# A nanobody interface on the helices of a RelE/ParE family toxin

An isoleucine on a helical surface, flanked by hydrophobic and acidic side chains, marked the centre of the site. The target was a type II toxin-antitoxin system RelE/ParE family toxin from a Deltaproteobacteria bacterium. All structures and binding effects described here were computed, and none was measured experimentally.

Target sequence: MKDFRVEAVAQTEFEEAAVWYENQRLGLGLEFIAEVDRVLIRIAHTDRFSTAPIATIHGGVIRREFVDRFPYHVIFVETETLRRVIMIRRGSSAPARWRSRI

Starting nanobody: QVQLQESGGGLVQAGGSLRLSCAASGNVSSINATGWYRQAPGKERELVASITSDGSTNYADSVKGRFTISRDNAKNTVYLQMNSLKPEDTAVYYCAATEFRFVLDILRYPSFYQYWGQGTQVTVSS

Computed backbone of the complex, before any changes:
């Protein structure tokens, strides 16, 4: 089983999104949190991902998982020993913003 | 489908001690974190202490060294031992819990706890 971590910047993005959704509708932030929690559980416990990584880096790969019901995705670095969540943000047509966090 | 019941509040002299209890019922095996919050008149609800299912604890700076959070898994009860009480500790104390496993850093935000007790009054006289 690989070690699992969430980077501080990704945690902040998540918290800001949850607060924003809660301000849109009472309880919506909690729904968002539940869906992200499910994704993080999947990232922490999946033995092997069947999907192609979105990039290769020195010592590992970059992978992306989608948050159900919300237009968010979770970007993480996977090495032999570690999965490290580096971004939790809205899907975008913008280029891969996670590159500055490697 | 978790219910929380606080008890143990009351009136106590400054320097005294109280122990608050938060008994959980319902689907208690799903709880991954429990916290104590307090709210004084005219103030926002603030985190006092929290404990996760793996036993990790966190405390507000204002209570460190005086308050201890602990859990009895056999009784599904979380305790807040409050020592060296001060008048500024006077507040309604609320127990709160969540089933979330991997997003627990947001537990400093009371809006994101899933379950709440009714509150118990603690009054510290000088």
């Amino acid at each position: 089983m690989k070690d699992f971590r969430v980077e501080a910047v990704a945690q902040t993005e998540f918290e800001e999104a949850a607060v924003w959704y809660e301000n849109q509708r009472l309880g919506l932030g909690l729904e968002f949190i539940a869906e992200v929690d499910r994704v993080l559980i999947r990232i922490a416990h999946t033995d092997r991902f069947s999907t192609a990584p979105i990039a290769t880096i020195h010592g590992g790969v970059i992978r992306r998982e989608f948050v159900d019901r919300f237009p968010y995705h979770v970007i993480f670095v996977e090495t032999e020993t570690l999965r490290r969540v580096i971004m939790i943000r809205r899907g975008s047509s913008a280029p891969a913003r996670w590159r500055s966090r490697i | 489908q978790v219910q929380l019941q606080e008890s143990g509040g009351g009136l106590v002299q400054a320097g005294g001690s109280l122990r608050l209890s938060c008994a959980a019922s319902g689907n208690v095996s799903s709880i991954n974190a429990t916290g104590w919050y307090r709210q004084a008149p005219g103030k926002e609800r603030e985190l006092v202490a929290s404990i996760t299912s793996d036993g990790s604890t966190n405390y507000a700076d204002s209570v460190k060294g005086r308050f201890t959070i602990s859990r009895d898994n056999a009784k599904n009860t979380v305790y807040l031992q409050m020592n060296s009480l001060k008048p500024e500790d006077t507040a309604v104390y609320y127990c709160a819990a969540t089933e979330f496993r991997f997003v627990l850093d947001i537990l400093r935000y009371p809006s994101f706890y899933q379950y709440w007790g009714q509150g118990t009054q603690v009054t510290v006289s000088s």

Numbering ran sequentially along each chain, without an antibody scheme. The nanobody engaged the target through its CDR3 loop, whose F100, V103, I106 and F112 surrounded that isoleucine, I33. Binder F102 lay against target F4, L40 and I41, and the backbone of binder R101 and F102 hydrogen-bonded to target D37. Each design was made from, and compared with, the parent sequence, meaning the best so far.

## The hydrophobic patch and its rim

Design 1, carrying R108H and F112V, ranked lower. Binder R108 had formed a salt bridge with target E15, while F112 had covered target A18, V19, E22, G29, L30 and I33. The variant could not be placed reliably. Loss of positive charge, loss of hydrophobic bulk or both may have been responsible.

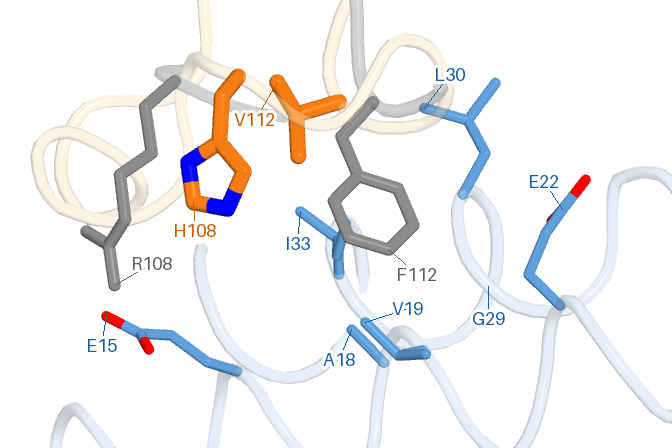
R108H and F112V near target E15, V19, L30 and I33, with old side chains in gray, new ones in orange and target residues in blue. Dashes in these pictures mark polar contacts in a single prediction; the text goes by what most predictions agree on, which may be fewer bonds.

In design 2, F100W and F112W were predicted to be strongly deleterious. Binder F100 had rested against target L30, I33, A34 and D37, along one helix. No dependable binding geometry emerged. Tryptophan preserved aromatic character, so its greater size may have been the difficulty at either position.

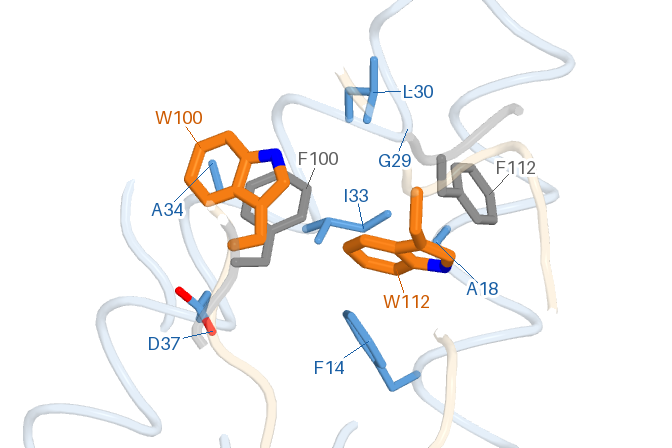
F100W and F112W, overlaid on the parent pose, with target A18, L30, I33 and D37.

Design 3 combined F100D with Y109F and was far less likely to bind, by the model. Binder Y109 had made no consistent contact, whereas an aspartate at 100 would bring negative charge to a largely nonpolar surface beside target D37. This made F100D the likelier cause, although it was not isolated and the pose was uncertain.

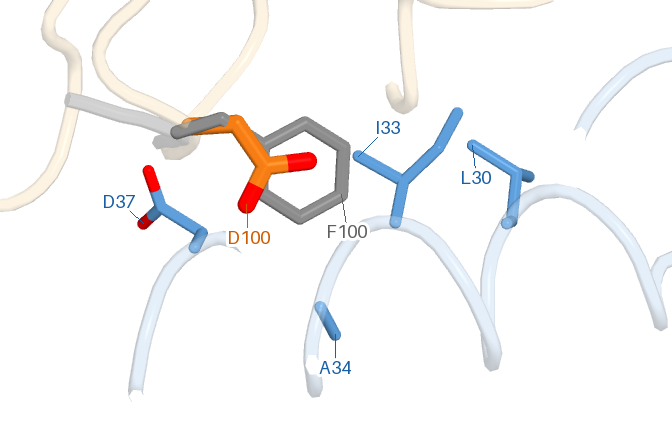
F100D, overlaid on the parent pose, with target L30, I33, A34 and D37.

With R101K and V103N, design 4 ranked lower. Binder R101 had bonded to target D37 through its backbone, which lysine could in principle also do. V103 had touched target F14 and I33, nonpolar partners poorly suited to an asparagine amide. The complex was too uncertain to confirm either expectation.

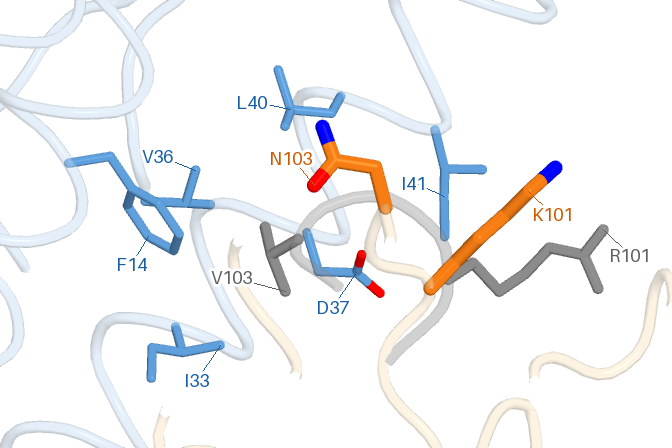
R101K and V103N, overlaid on the parent pose, with target F14, I33, D37 and I41.

F100L and I106Q, in design 5, were predicted to be highly deleterious. Binder I106 had lain against target F14, E15 and I33. Glutamine made that position polar, while leucine removed the flat ring at 100. No reliable pose remained, and the two effects could not be separated.

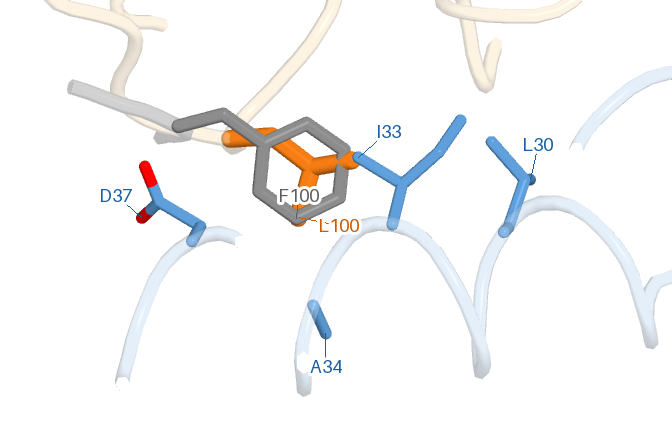
F100L beside target L30, I33, A34 and D37.

Design 6 carried Q114W alone and ranked far lower. Binder Q114 had only grazed target L30, yet the variant had no well-defined placement. So slight a contact did not explain the result, although the bulky ring might have disturbed the conformation of CDR3.

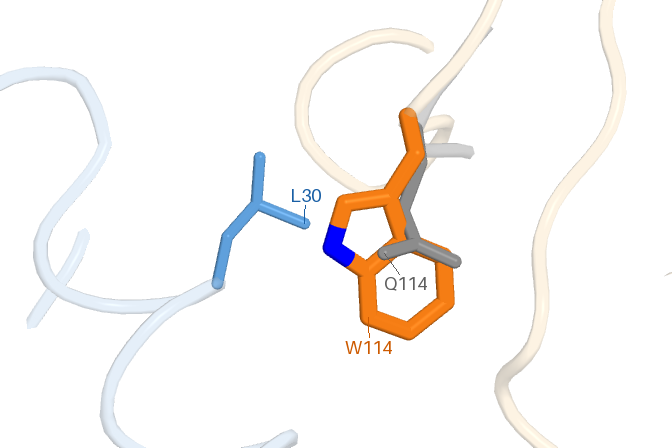
Q114W beside target L30.

Design 7 paired F100L with Y109H and was less likely to bind, by the model. Its pose was unresolved. Of the original residues, only binder F100 had steadily contacted the target, suggesting that leucine replaced the ring poorly. The penalty was smaller than in design 5, so the accompanying change apparently mattered too.

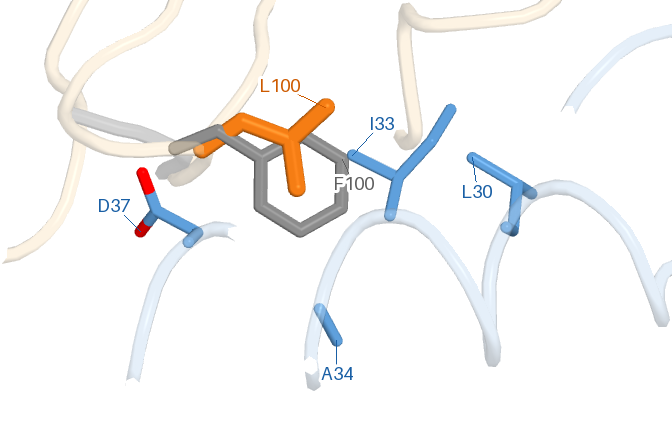
F100L, overlaid on the parent pose, with target L30, I33, A34 and D37.

F100E and F112I made design 8 rank far lower. Glutamate would sit near target D37, where like charges could repel, and branched isoleucine might fit poorly where binder F112 had spanned target A18 to I33. Both explanations were inferences, since no trustworthy complex was obtained. The starting nanobody remained the parent sequence.

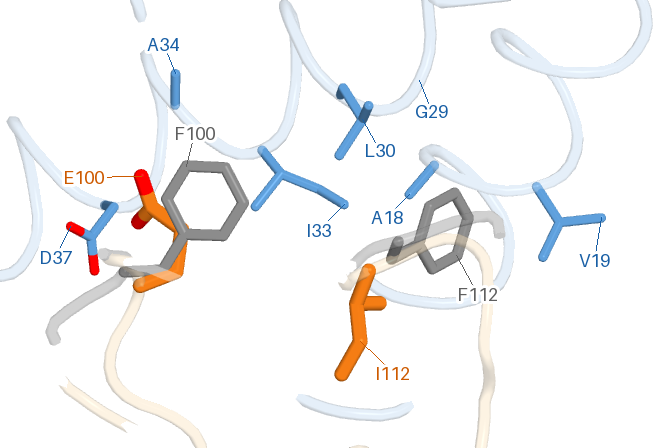
F100E and F112I, overlaid on the parent pose, with target A18, L30, I33 and D37.

## The loop segment near target E15

Design 9 introduced L104K and D105V, and the modelled interface improved. Binder L104 had lacked a stable contact, and D105 had only brushed target Q11 and E15. Now K104 leaned on Q11, and the backbone of binder residues 104, 105 and 106 hydrogen-bonded to E15. Removing an acidic side chain may have let the loop approach this glutamate, perhaps helped by the lysine's charge. Both changes were carried forward, their shares unresolved.

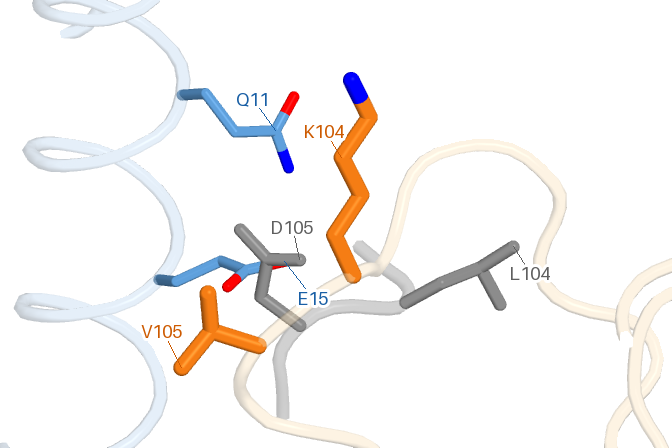
L104K and D105V near target Q11 and E15, with the previous binder overlaid on the new pose.

With I106L and F112E in design 10, the modelled interface deteriorated. Binder E112 merely skimmed target I33, giving up the ring's broad coverage, and L106 touched only target E15. The backbone bonds from binder 104 to 106 disappeared, although Y109 gained contact with target V19. A carboxylate probably suited the nonpolar patch beside target E22 poorly.

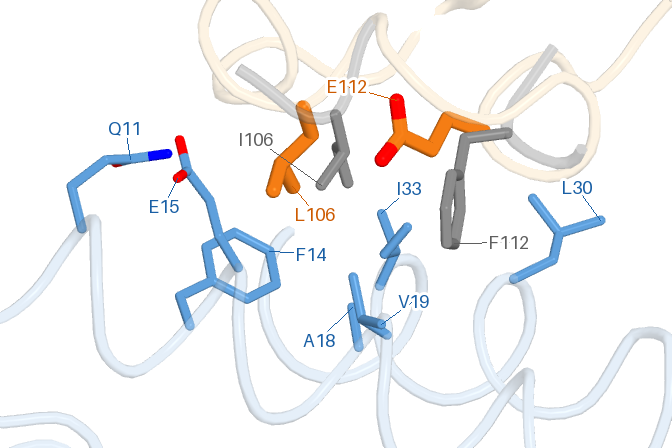
I106L and F112E with target E15, V19, L30 and I33.

In design 11, I106L alone was predicted to be neutral. Leucine kept the contacts with target E15 and I33, though not the backbone bond to E15. This tolerance pointed to F112E as the main liability in design 10. The parent sequence was unchanged.

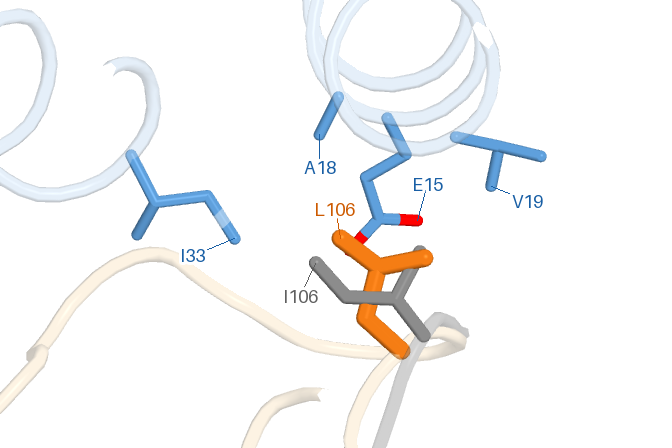
I106L with target E15, A18, V19 and I33.

## The CDR3 core and the CDR1 loop

Design 12, with F100Y and V103H, was far less likely to bind, by the model. Both changes added polar groups to binder side chains that had met target I33, and histidine also needed more room than valine beside target F14. The variant found no convincing orientation, and either change could have been responsible.

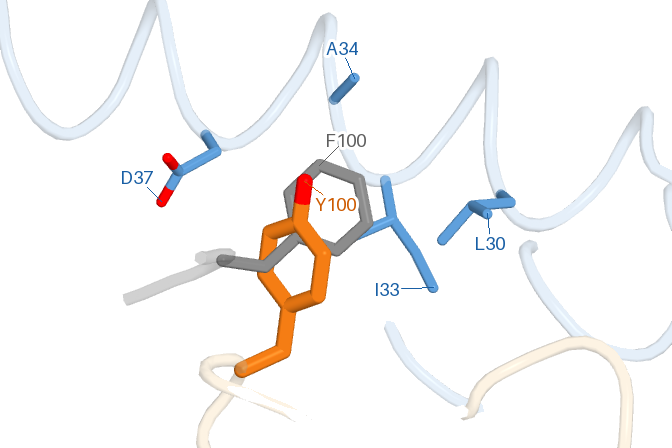
F100Y beside target L30, I33, A34 and D37.

I106R and F112Y, in design 13, were predicted to be strongly deleterious. Arginine might have paired with target E15, but binder I106 had also supplied nonpolar contact to target I33. Tyrosine added a hydroxyl that could be costly to bury near target A18 and V19. The new contacts could not be assigned.

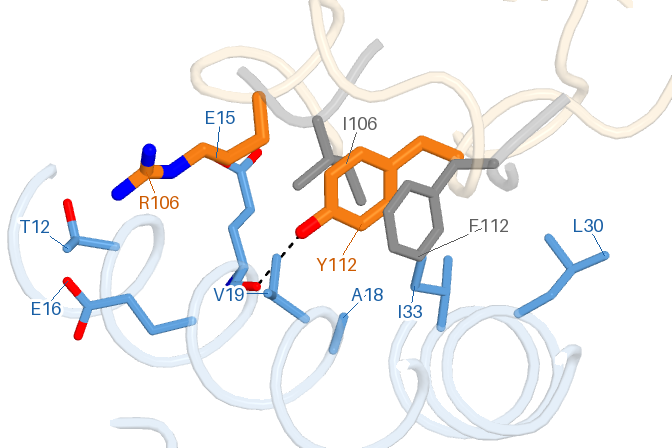
I106R and F112Y with target E15, A18, V19 and I33.

Design 14 carried N32R in CDR1 and ranked about level with the parent sequence. Neither asparagine nor arginine made a persistent target contact, so the added charge apparently found no acidic partner. The change was not kept.

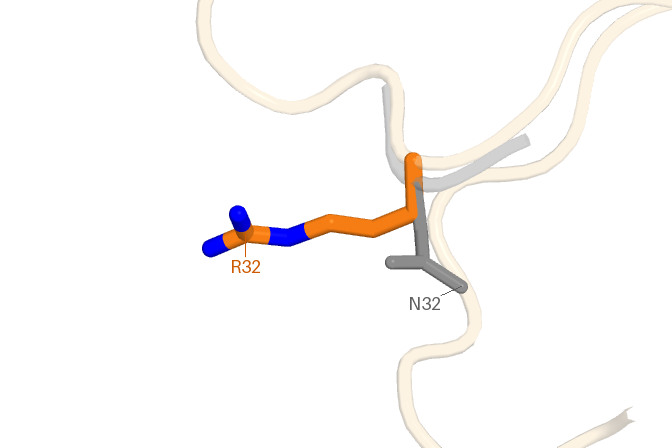
Binder N32R, with no target residue close enough to be drawn.

Design 15 combined V103P and S111D and ranked far lower. Proline could have distorted the loop where binder V103 met target F14 and I33. Binder S111 had lightly touched target E22 and L30, so aspartate risked repulsion from the glutamate. The pose was indeterminate, and neither change was tested alone.

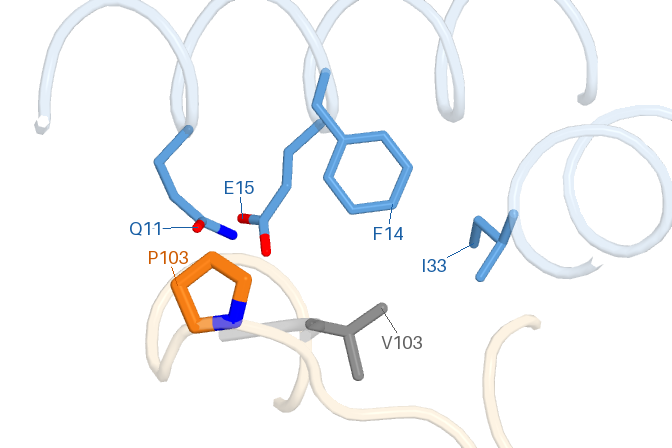
V103P, overlaid on the parent pose, with target Q11, F14, E15 and I33.

## The surface around target V19 and L30, and the periphery

In design 16, I106L together with F112L was predicted to be beneficial. Binder L106 kept its contact and backbone bond with target E15 but lost I33. L112 retained only target L30 from the ring's footprint, and binder F100 lost its own contact with L30. These sparser contacts did not explain the gain. Since I106L alone had been neutral, the benefit appeared to come from F112L, at least alongside L106. Both changes entered the parent sequence.

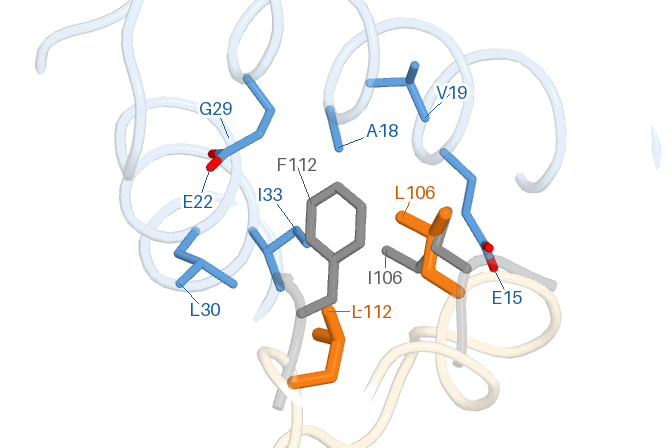
I106L and F112L with target E15, V19, L30 and I33.

Design 17 applied N32R to this new parent sequence and ranked lower. Binder position 32 again had no steady target partner, while elsewhere L106 gained contact with target I33 and Y109 with target V19. Nothing in these contacts accounted for the decline, and the change was discarded.

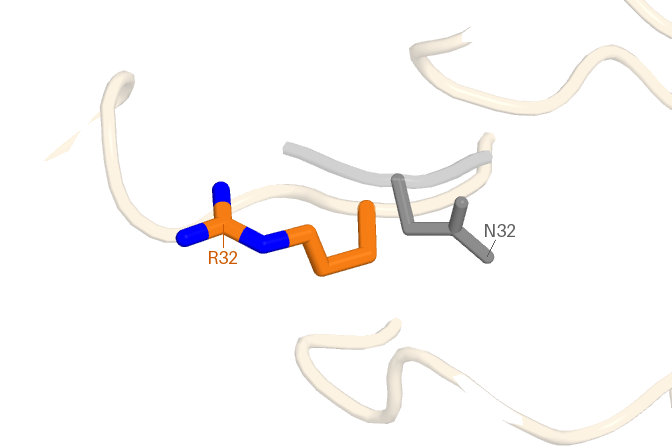
N32R in the binder, with no target residue near enough to appear.

With S111M in design 18, the modelled interface improved greatly. Serine had scarcely reached target L30, whereas methionine lay across target A18, V19, E22, G29 and I33. Its flexible, nonpolar chain thus occupied much of the surface once covered by binder F112, a plausible reason for the gain. Binder F100 regained target L30, F102 reached target A44, and V105 met target Q11. In exchange, F102 lost a backbone bond to Q11 and its packing against target D37, and binder V103 lost I33. The change was retained.

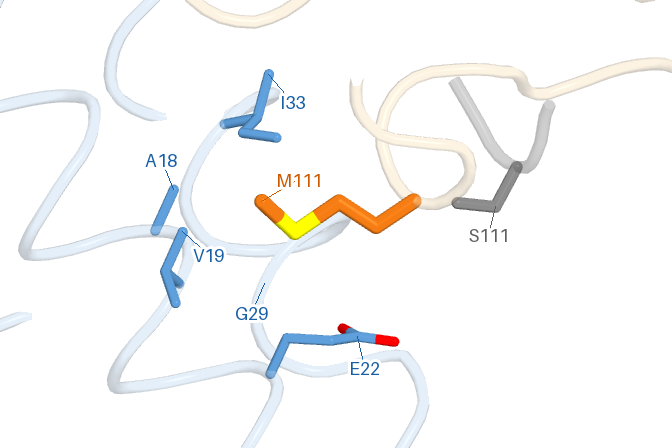
S111M with target A18, V19, E22, G29 and I33.

Design 19, carrying V103I and Y109H, was less likely to bind, by the model. Binder I103 lost valine's contact with target F14 and only grazed I33. Binder Y109 had by now settled against target E15 and V19, hydrogen-bonding to the former; histidine kept the E15 interactions but lost V19. Binder F102 and L112 also lost target A44 and I33, respectively. Either change may have loosened the nonpolar fit, and neither was kept.

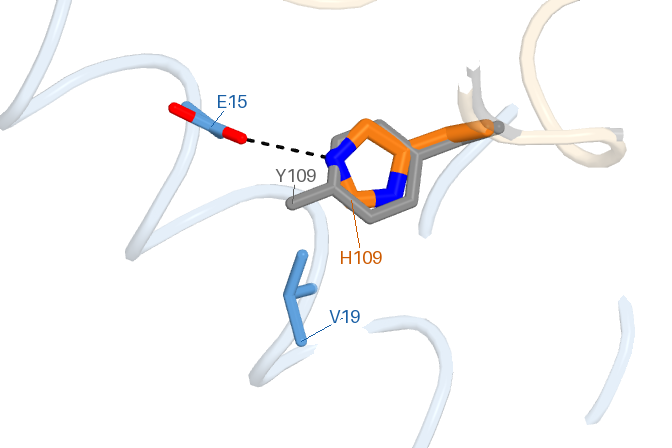
Y109H with target E15 and V19.

## The interface as a whole

Design 18 was the best overall. It carried L104K, D105V, I106L, S111M and F112L, ranked far higher than the starting nanobody and had a confidently predicted interface.

Final nanobody: QVQLQESGGGLVQAGGSLRLSCAASGNVSSINATGWYRQAPGKERELVASITSDGSTNYADSVKGRFTISRDNAKNTVYLQMNSLKPEDTAVYYCAATEFRFVKVLLRYPMLYQYWGQGTQVTVSS

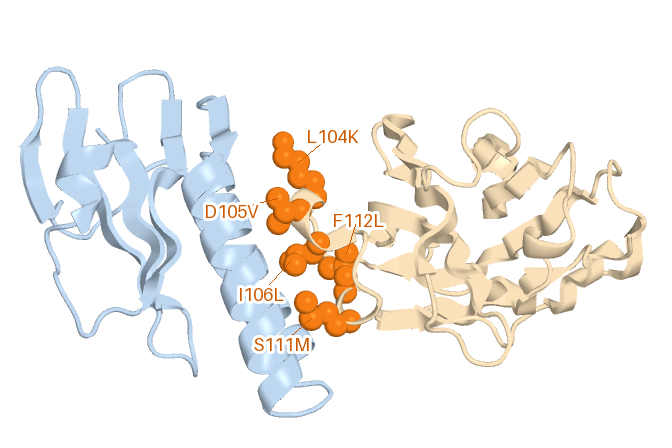
The final complex, with the target in pale blue, the binder in pale orange and side chains that differ from the start as orange spheres.

The predictions favored a CDR3 that covered the surface around target I33 with nonpolar side chains and offered polar partners to the flanking acids. On one side, phenylalanines at binder 100 and 102 lay along the helix from target L30 to A44, with backbone bonds to D37, and a small valine at 103 met target F14. On the other, target E15 took a salt bridge from binder R108 and a hydrogen bond from Y109. Nearby, binder K104 and V105 were favored as a pair, and position 106 accepted isoleucine or leucine. The patch around target A18 and V19 was best served by methionine at binder 111 with leucine at 112.

The predictions disfavored tryptophan at binder 114 and glutamate at 112, and gave no support for arginine at 32. Every design that replaced F100 or V103, made 106 polar or put aspartate at 111 also ranked lower, although each carried a second change. Nonpolar side chains of suitable shape appeared to matter more than sheer bulk.